# Mutating a minibinder against BolA

The target is the bacterial DNA-binding transcriptional regulator BolA: MMNIDNTAAPATRMERIRSRLETALSPVECVLEDDSARHRGHAGAASGGGHYNLRIISSQFEGLRLVMRHRLVYDSVHDMMHNEIHALAIVALAPSEVA

The starting design is a 94-residue minibinder: MLSKEEEILLASRELASRVVSIIAPLFSEEEREEIRKKVAEIVKKGLEEGKSWEDIEDEVIGYLFKKYPYAPSHKYFEELVDLIEDFLKKFLGR

This is the structural model for those sequences.
């Protein structure tokens, strides 16, 4: 029986993105999808950066403008935006905005 | 001597052109024209309706992020926000 030791394998890019968002924004919902395969023909996809769709619901977005919500998300993953995240499509909602 | 309507039209076209110039490397010529027309429309209607620069900015940025998720990557995002904010504040006398 093989033991998989997470300390022997680095966290995936997806795991790191989710972890930063959870730490920074304490979301009640954080759905992250790797959409890189749909965009393989674009020059950015050839550079090795990923394309992600994010749906995130956080009380920290209450009363904030769209631009400010996007800024909070980008700040949470700032260190990954240079090489690992080429595109990040964001749906950022406050809990009051969700039925 | 320009009417208020003419000033708004010219401002909306100028801002749209500047937005496209920032993101041009990401798009085909056809996509650039589509973006230019839509951004100009958003800005023009917002100014005609008396929306704040914040509301107009949110609508432009929201359009770009929803329609073209590649364009407003983090690097271009702050440049776009600064451009739109500075332009609209100047036009509105702030």
């Amino acid at each position: 029986m093989m033991n998989i030791d997470n300390t022997a394998a680095p966290a995936t890019r997806m795991e790191r993105i989710r972890s930063r968002l959870e730490t920074a924004l304490s979301p009640v919902e954080c759905v992250l999808e790797d959409d890189s395969a749909r965009h393989r023909g674009h020059a950015g996809a050839a550079s090795g950066g990923g394309h992600y769709n994010l749906r995130i619901i956080s009380s920290q977005f209450e009363g904030l403008r769209l631009v400010m919500r996007h800024r909070l998300v980008y700040d949470s993953v700032h260190d990954m935006m240079h090489n690992e995240i080429h595109a990040l499509a964001i749906v950022a909602l406050a809990p009051s905005e969700v039925a | 001597m320009l009417s208020k309507e003419e000033e708004i039209l010219l401002a909306s076209r100028e801002l749209a052109s500047r937005v496209v110039s920032i993101i041009a490397p990401l798009f085909s010529e056809e996509e650039r024209e589509e973006i230019r027309k839509k951004v100009a429309e958003i800005v023009k209607k917002g100014l005609e309706e008396g929306k704040s620069w914040e509301d107009i900015e949110d609508e432009v940025i929201g359009y770009l992020f929803k329609k073209y998720p590649y364009a407003p990557s983090h690097k271009y995002f702050e440049e776009l926000v600064d451009l739109i904010e500075d332009f609209l504040k100047k036009f509105l006398g702030r």

The site on BolA has a helical part (Leu66, Val67, His70, Arg71, Tyr74, Met81 and His82), a stretch of strand (Ala87 to Ala89) and several loop residues (His42, Arg65, Ile85 and His86). It offers two positive charges beside nonpolar and aromatic surface. The binder faces it with helix 3, helix 4 and the loop between them.

All structures and binding changes here are computed by a model, and none is measured. Each design is built on the best design so far and compared with it. Mutations are always in the binder.

## Pro72→Leu and Ser73→Asn

Both positions lie in the binder's interface loop. Pro72 grazes target Tyr74, and Ser73 has no lasting contact.

As a result of the two mutations, predicted affinity is gained, and both are carried forward. Leu72 finds no steady partner, and Asn73 only brushes target His86. Elsewhere, binder Asp58 gains a hydrogen bond to the backbone of target Leu66, while binder Phe65 loosens from target His70 and Tyr74. The altered loop may let the binder settle differently, but neither mutation can be credited alone.

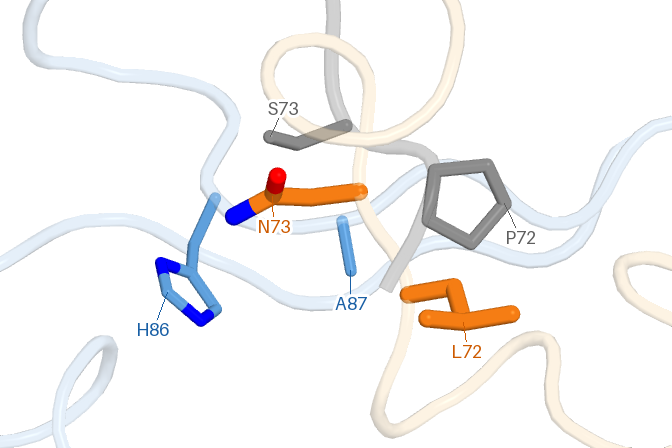
Ser73→Asn and Pro72→Leu near target His86 and Ala87, with old side chains gray, new ones orange and target residues blue. Here and below, any dashes link polar atoms that lie close in one sampled model; the description keeps to bonds found in a majority of the models.

## Asn73→Asp

Binder Asn73, which brushes target His86, becomes an acid of similar shape.

What this does to predicted binding is essentially nothing, so Asn73 stays. Asp73 rests against target Ala87 and the binder shifts. Target Arg65 loses its salt bridges to binder Glu57 and Asp58 but pairs with binder Asp55, so gains and losses may cancel.

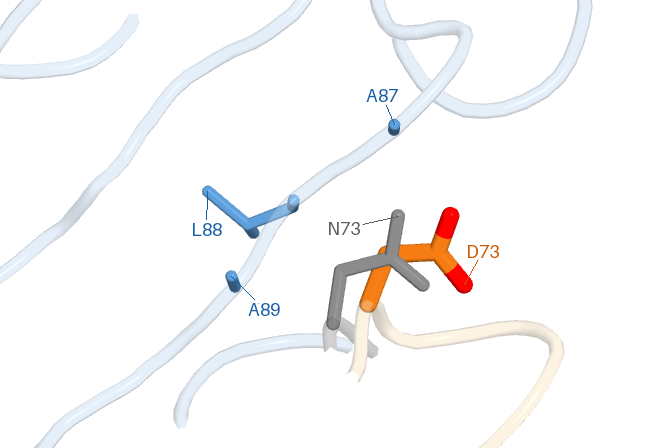
Asn73→Asp near target Ala87, Leu88 and Ala89, with the old binder laid onto the new pose.

## Glu78→Met

Glu78, on binder helix 4, forms a salt bridge with target Arg71.

After the mutation, the binder is expected to bind as before, and Glu78 is retained. Met78 makes only glancing contact with that arginine. The bridge may be worth little, as is common when water competes for both charges.

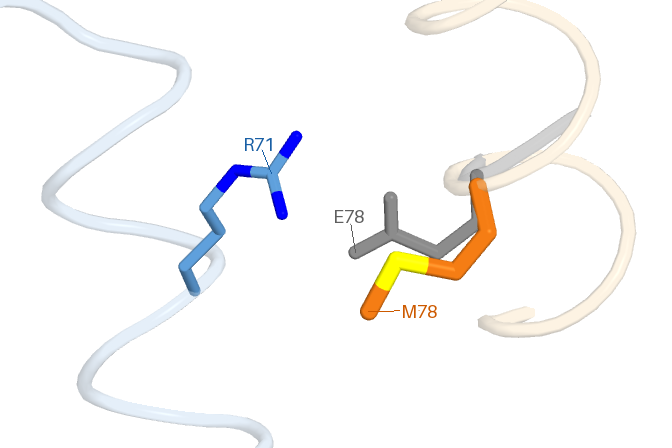
Glu78→Met beside target Arg71.

## His74→Trp

In the binder's loop, His74 lies against target Tyr74 and Met81.

Tryptophan here has a neutral influence on modelled binding and is not adopted. The larger ring keeps both contacts and also reaches target His82, so touching more surface does not by itself improve a design.

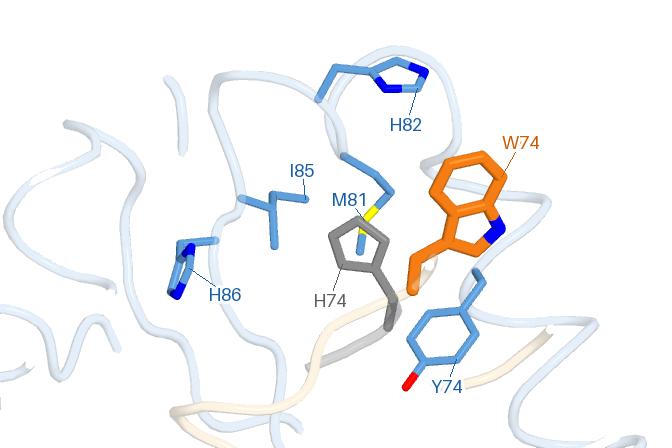
His74→Trp among target Tyr74, Met81, His82, Ile85 and His86.

## Asn73→Met and Glu78→Gln

This design replaces the loop amide that brushes target His86 and neutralizes the acid paired with target Arg71.

As a result, predicted affinity is lost, and both mutations are dropped. Met73 has no stable contact, and Gln78 hardly reaches the arginine. Since methionine removes the charge at position 78 without cost, suspicion falls on position 73, though neither of these mutations is tested alone.

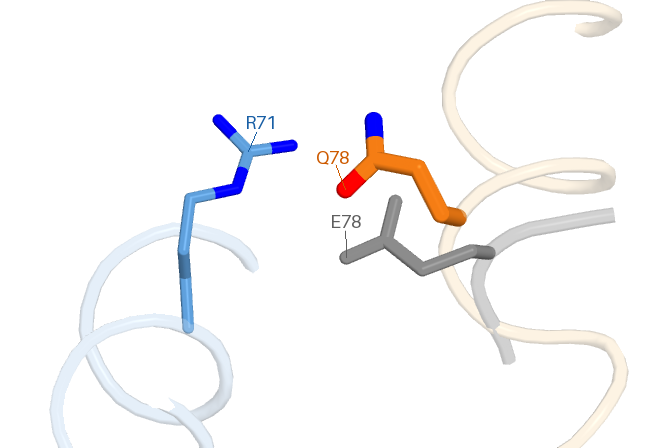
Glu78→Gln beside target Arg71.

## Glu29→Lys, His74→Gln and Arg94→Gln

Binder Glu29, in helix 2, and Arg94, at the chain's end, make no steady contact with BolA. Binder His74 leans on target Tyr74 and Met81.

The combination does essentially nothing to computed binding and is set aside. Gln74 keeps the same partners, and the other two remain off the interface. Position 74 apparently needs no ring.

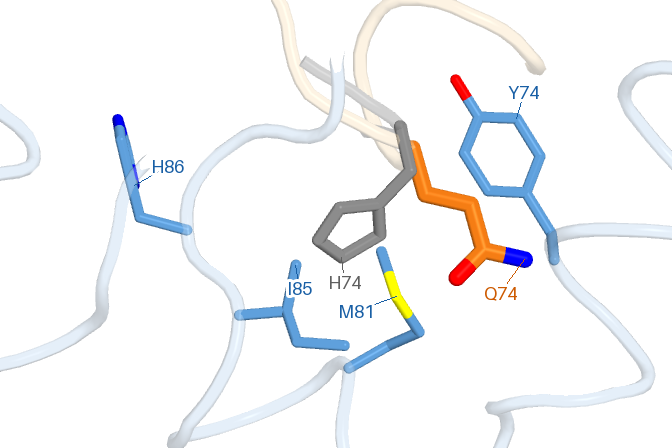
His74→Gln among target Tyr74, Met81, Ile85 and His86.

## Tyr70→Asp and His74→Phe

At this stage binder Tyr70 rests on target His39, while binder His74, in the same loop, meets target Tyr74 and Met81.

After both mutations, the binder is predicted to bind much as before, and neither is kept. Phe74 preserves the old contacts, whereas Asp70 sits near the like charge of target Asp35. That repulsion may be weak, or the phenylalanine may offset it.

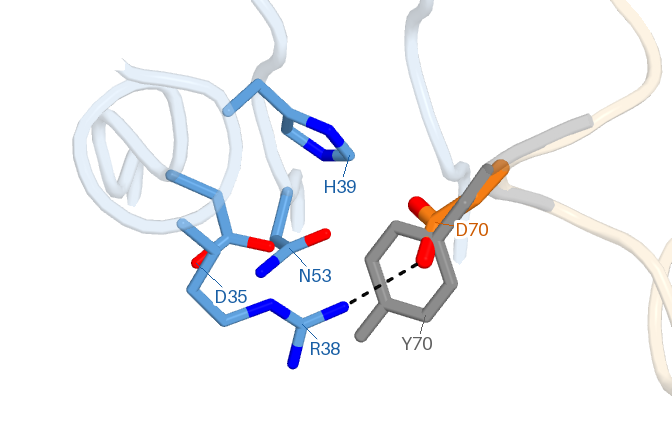
Tyr70→Asp near target Asp35, Arg38, His39 and Asn53.

## Phe27→Val, Phe65→Gly and Lys67→Glu

Phe65, on binder helix 3, lightly touches target His70 and Tyr74. Lys67 on that helix and Phe27 in an earlier loop have no regular target partner.

Together the mutations favor predicted binding, and all are carried forward. Gly65 just reaches target Ala89, while Val27 and Glu67 stay out of contact. Binder Pro69 now packs against target Ala87, although binder Asp58 loses its hydrogen bond to target Leu66. Removing a bulky, underused ring may let the loop approach the strand, but the three effects cannot be separated.

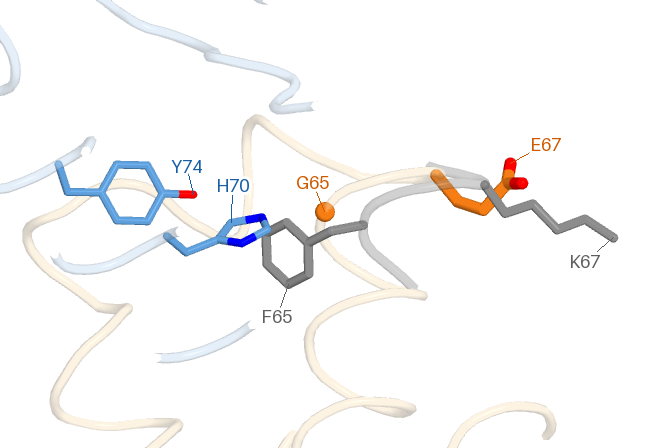
Phe65→Gly and Lys67→Glu with target His70 and Tyr74.

## Lys75→Pro

Lys75 sits in the binder's interface loop without engaging BolA.

With this mutation, modelled affinity is gained, and Pro75 joins the best design so far. It makes no steady contact either, but binder Tyr70 now lies against target His86 and Ala87. Proline restricts the backbone, so it plausibly holds the loop in a shape that fits the target.

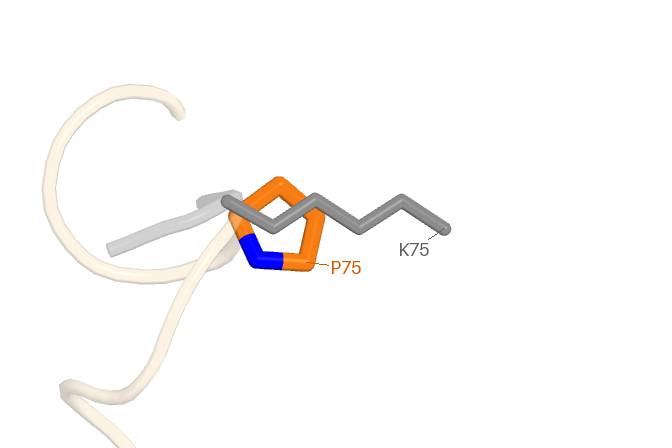
Lys75→Pro, with no target residue close enough to draw.

## Glu57→Ser, Pro69→Lys and His74→Asn

Glu57, on binder helix 3, forms a salt bridge with target Arg65 and touches target Val67. In the binder's loop, Pro69 covers target Ala87 and Ala89, and His74 grazes target Met81.

What this variant does to predicted binding is reduce it sharply, and it is discarded. The model cannot place the binder reliably, so there are no new contacts to read. Losing a salt bridge and putting a long, charged side chain on a small nonpolar patch are both possible causes.

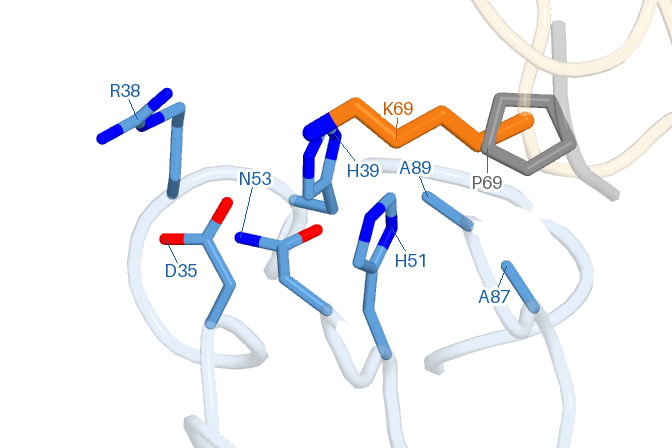
Pro69→Lys laid onto the earlier design's pose, near target residues including His39, His51, Ala87 and Ala89.

## Glu31→Ile and Arg94→Gln

Neither Glu31, in binder helix 2, nor the binder's terminal Arg94 has a lasting contact with the target.

After these mutations, the binder is expected to bind tighter, and both are kept. The new side chains also stay off the interface, so the contacts do not explain the gain.

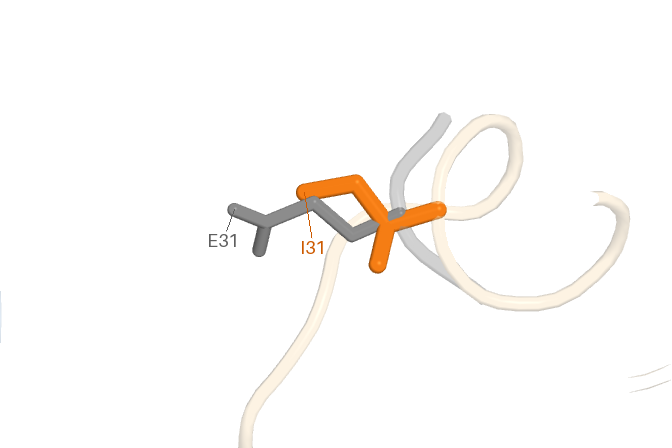
Glu31→Ile, with no target residue near enough to show.

## Glu54→Gln, Asp58→Leu and Phe77→Trp

On binder helix 3, Glu54 makes a backbone hydrogen bond with target Arg65. Binder Asp58 forms a salt bridge with that arginine, touches target Leu66 and hydrogen-bonds to the backbone of target Val67. Phe77, on binder helix 4, nestles among target His70, Arg71 and Tyr74.

These mutations within the binding region strongly disfavor computed binding and are rejected. No trustworthy pose emerges. Leucine cannot reproduce the aspartate's polar bonds, and tryptophan may be too large, but the blame cannot be assigned to one change.

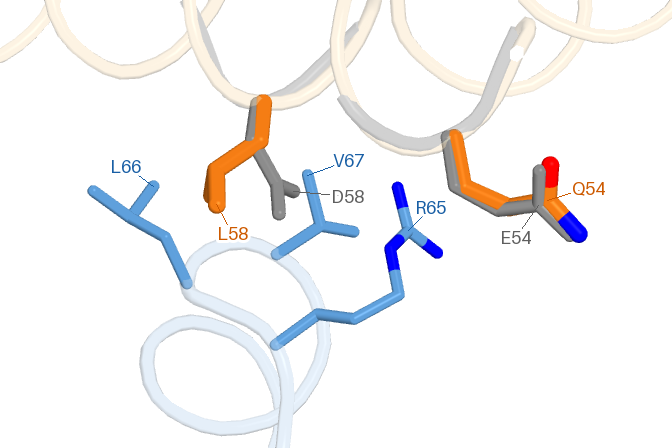
Asp58→Leu and Glu54→Gln laid onto the earlier design's pose, beside target Arg65, Leu66 and Val67.

## Asn73→Phe and His74→Tyr

In the best design so far, binder Asn73 has come to hydrogen-bond with the backbone of target Met81, Ile85 and His86. Its neighbor His74 rests on target His82.

As a result of the two mutations, much predicted affinity is lost, and neither is kept. Phe73 lies against the asparagine's former partners without the hydrogen bonds. The new tyrosine meets target His78, Met81 and His82, while binder Tyr70 slips off target His86. Since position 74 tolerates other aromatic rings in earlier designs, the lost hydrogen bonds are the likelier cause.

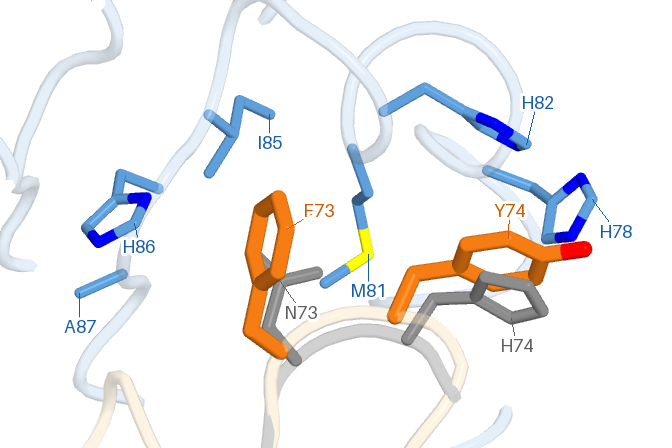
Asn73→Phe and His74→Tyr among target His78, Met81, His82, Ile85, His86 and Ala87.

## Tyr70→Trp and His74→Gln

Binder Tyr70 sits against target His42 and His86, and binder His74 against target His82.

This pair does essentially nothing to modelled binding and is not adopted. Trp70 keeps both histidine contacts, suggesting that one aromatic ring can stand in for another. Gln74 leaves target His82 and only skims target Tyr74, with no evident penalty.

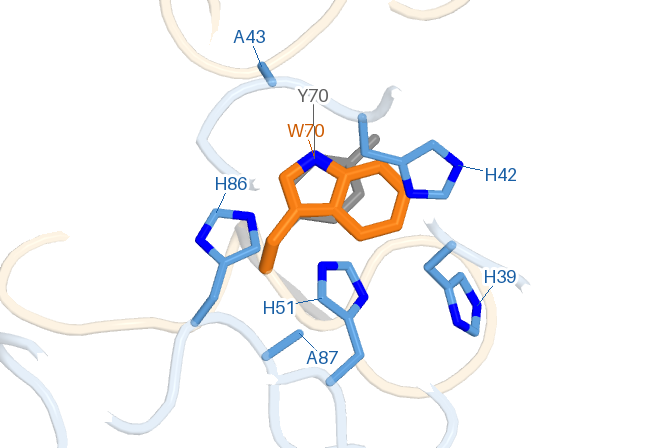
Tyr70→Trp among target His39, His42, Ala43, His51, His86 and Ala87.

## Tyr70→Trp and Gln94→Glu

The binder's ring beside target His42 and His86 is again enlarged, this time with an acid replacing the terminal Gln94, which has no target partner.

After the change, the binder is predicted to bind about as well, so the best design so far stands. Trp70 adds a contact with target Ala87, and Glu94 remains unengaged. Extra ring area again seems to offer little.

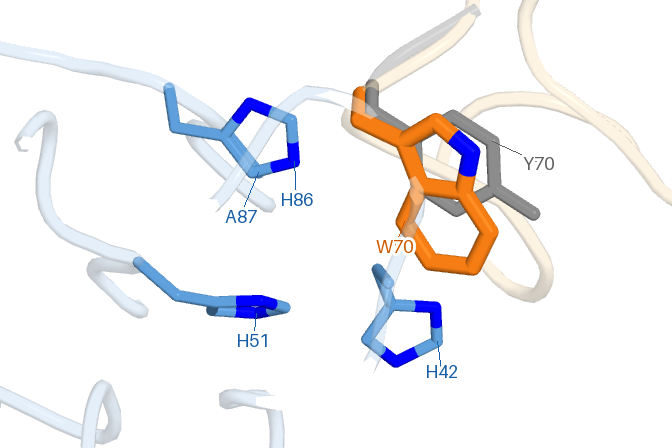
Tyr70→Trp near target His42, His51, His86 and Ala87.

## Glu57→Lys, Leu72→Lys and Phe77→Gln

Binder Glu57 pairs with target Arg65 and touches target Val67. Binder Leu72 now lies on target Tyr74, and binder Phe77 contacts target His70, Arg71 and Tyr74.

The three mutations heavily disfavor predicted binding and are dropped. The model finds no dependable arrangement for the complex. Lys57 would probably repel target Arg65, and the other two replace nonpolar packing with polar groups, so any of them could contribute.

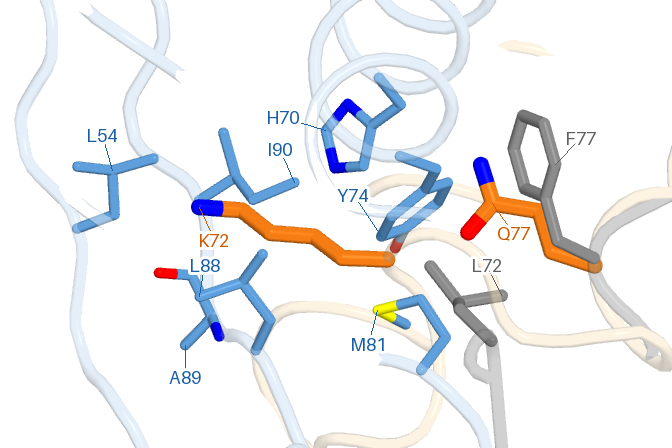
Phe77→Gln and Leu72→Lys laid onto the earlier design's pose, near target residues including His70, Tyr74, Met81 and Leu88.

## Ile61→Leu and Tyr70→Asp

Ile61, on binder helix 3, fits against target Leu66 and Val67, while binder Tyr70 meets target His42 and His86.

The result is a large loss of predicted affinity, and both mutations are discarded. Leu61 scarcely reaches the isoleucine's partners, and Asp70 only grazes target His51. Binder Asp58 loses its hydrogen bond to target Val67, and binder Pro69 and Leu72 lose their packing with target Ala87 and Tyr74, respectively.

Asp70 is tolerated in an earlier design, so it is not always harmful. Leucine's different branching may spoil the fit, or the tyrosine may matter more now that it has different partners.

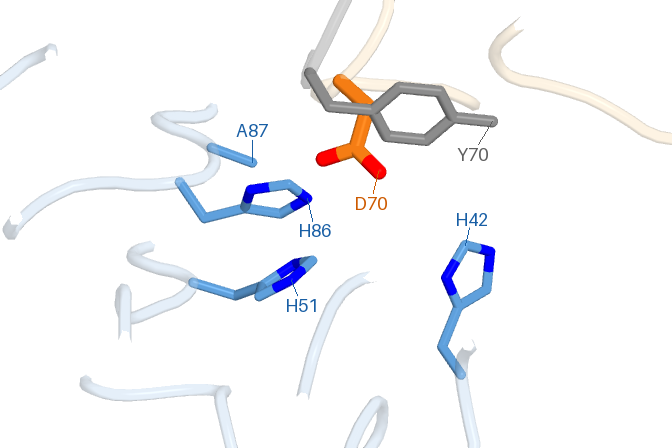
Tyr70→Asp near target His42, His51, His86 and Ala87.

## The final design

The best design overall carries Phe27→Val, Glu31→Ile, Phe65→Gly, Lys67→Glu, Pro72→Leu, Ser73→Asn, Lys75→Pro and Arg94→Gln. It is predicted to bind far better than the starting design, and its interface is modelled with confidence.

Its sequence is: MLSKEEEILLASRELASRVVSIIAPLVSEEIREEIRKKVAEIVKKGLEEGKSWEDIEDEVIGYLGKEYPYALNHPYFEELVDLIEDFLKKFLGQ

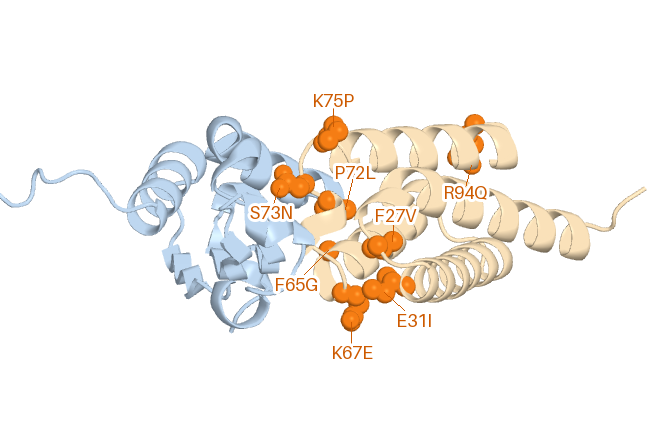
The final complex, with the target pale blue, the binder pale orange and side chains that differ from the start as orange spheres.

## What BolA wants from a binder

The predictions favor acids facing target Arg65: binder Glu54, Glu57 and Asp58, the last also bonding to the target backbone. Beside them, they favor close nonpolar packing, with binder Ile61 and Val81 on target Val67, and binder Leu72 and Phe77 around target Tyr74. This evidence comes from contacts and combined mutations, so each residue's share is uncertain.

In the binder's loop, the favored arrangement has Pro69 against the target strand, an aromatic ring at 70, a small hydrogen-bonding side chain at 73 and a proline at 75 that probably sets the shape. Binder position 74 accepts varied side chains, and the salt bridge from 78 appears dispensable.

The predictions argue against large nonpolar residues at binder position 73, and against combinations that strip the acids from helix 3, put lysine on nonpolar contacts, or reshape Ile61 or Phe77.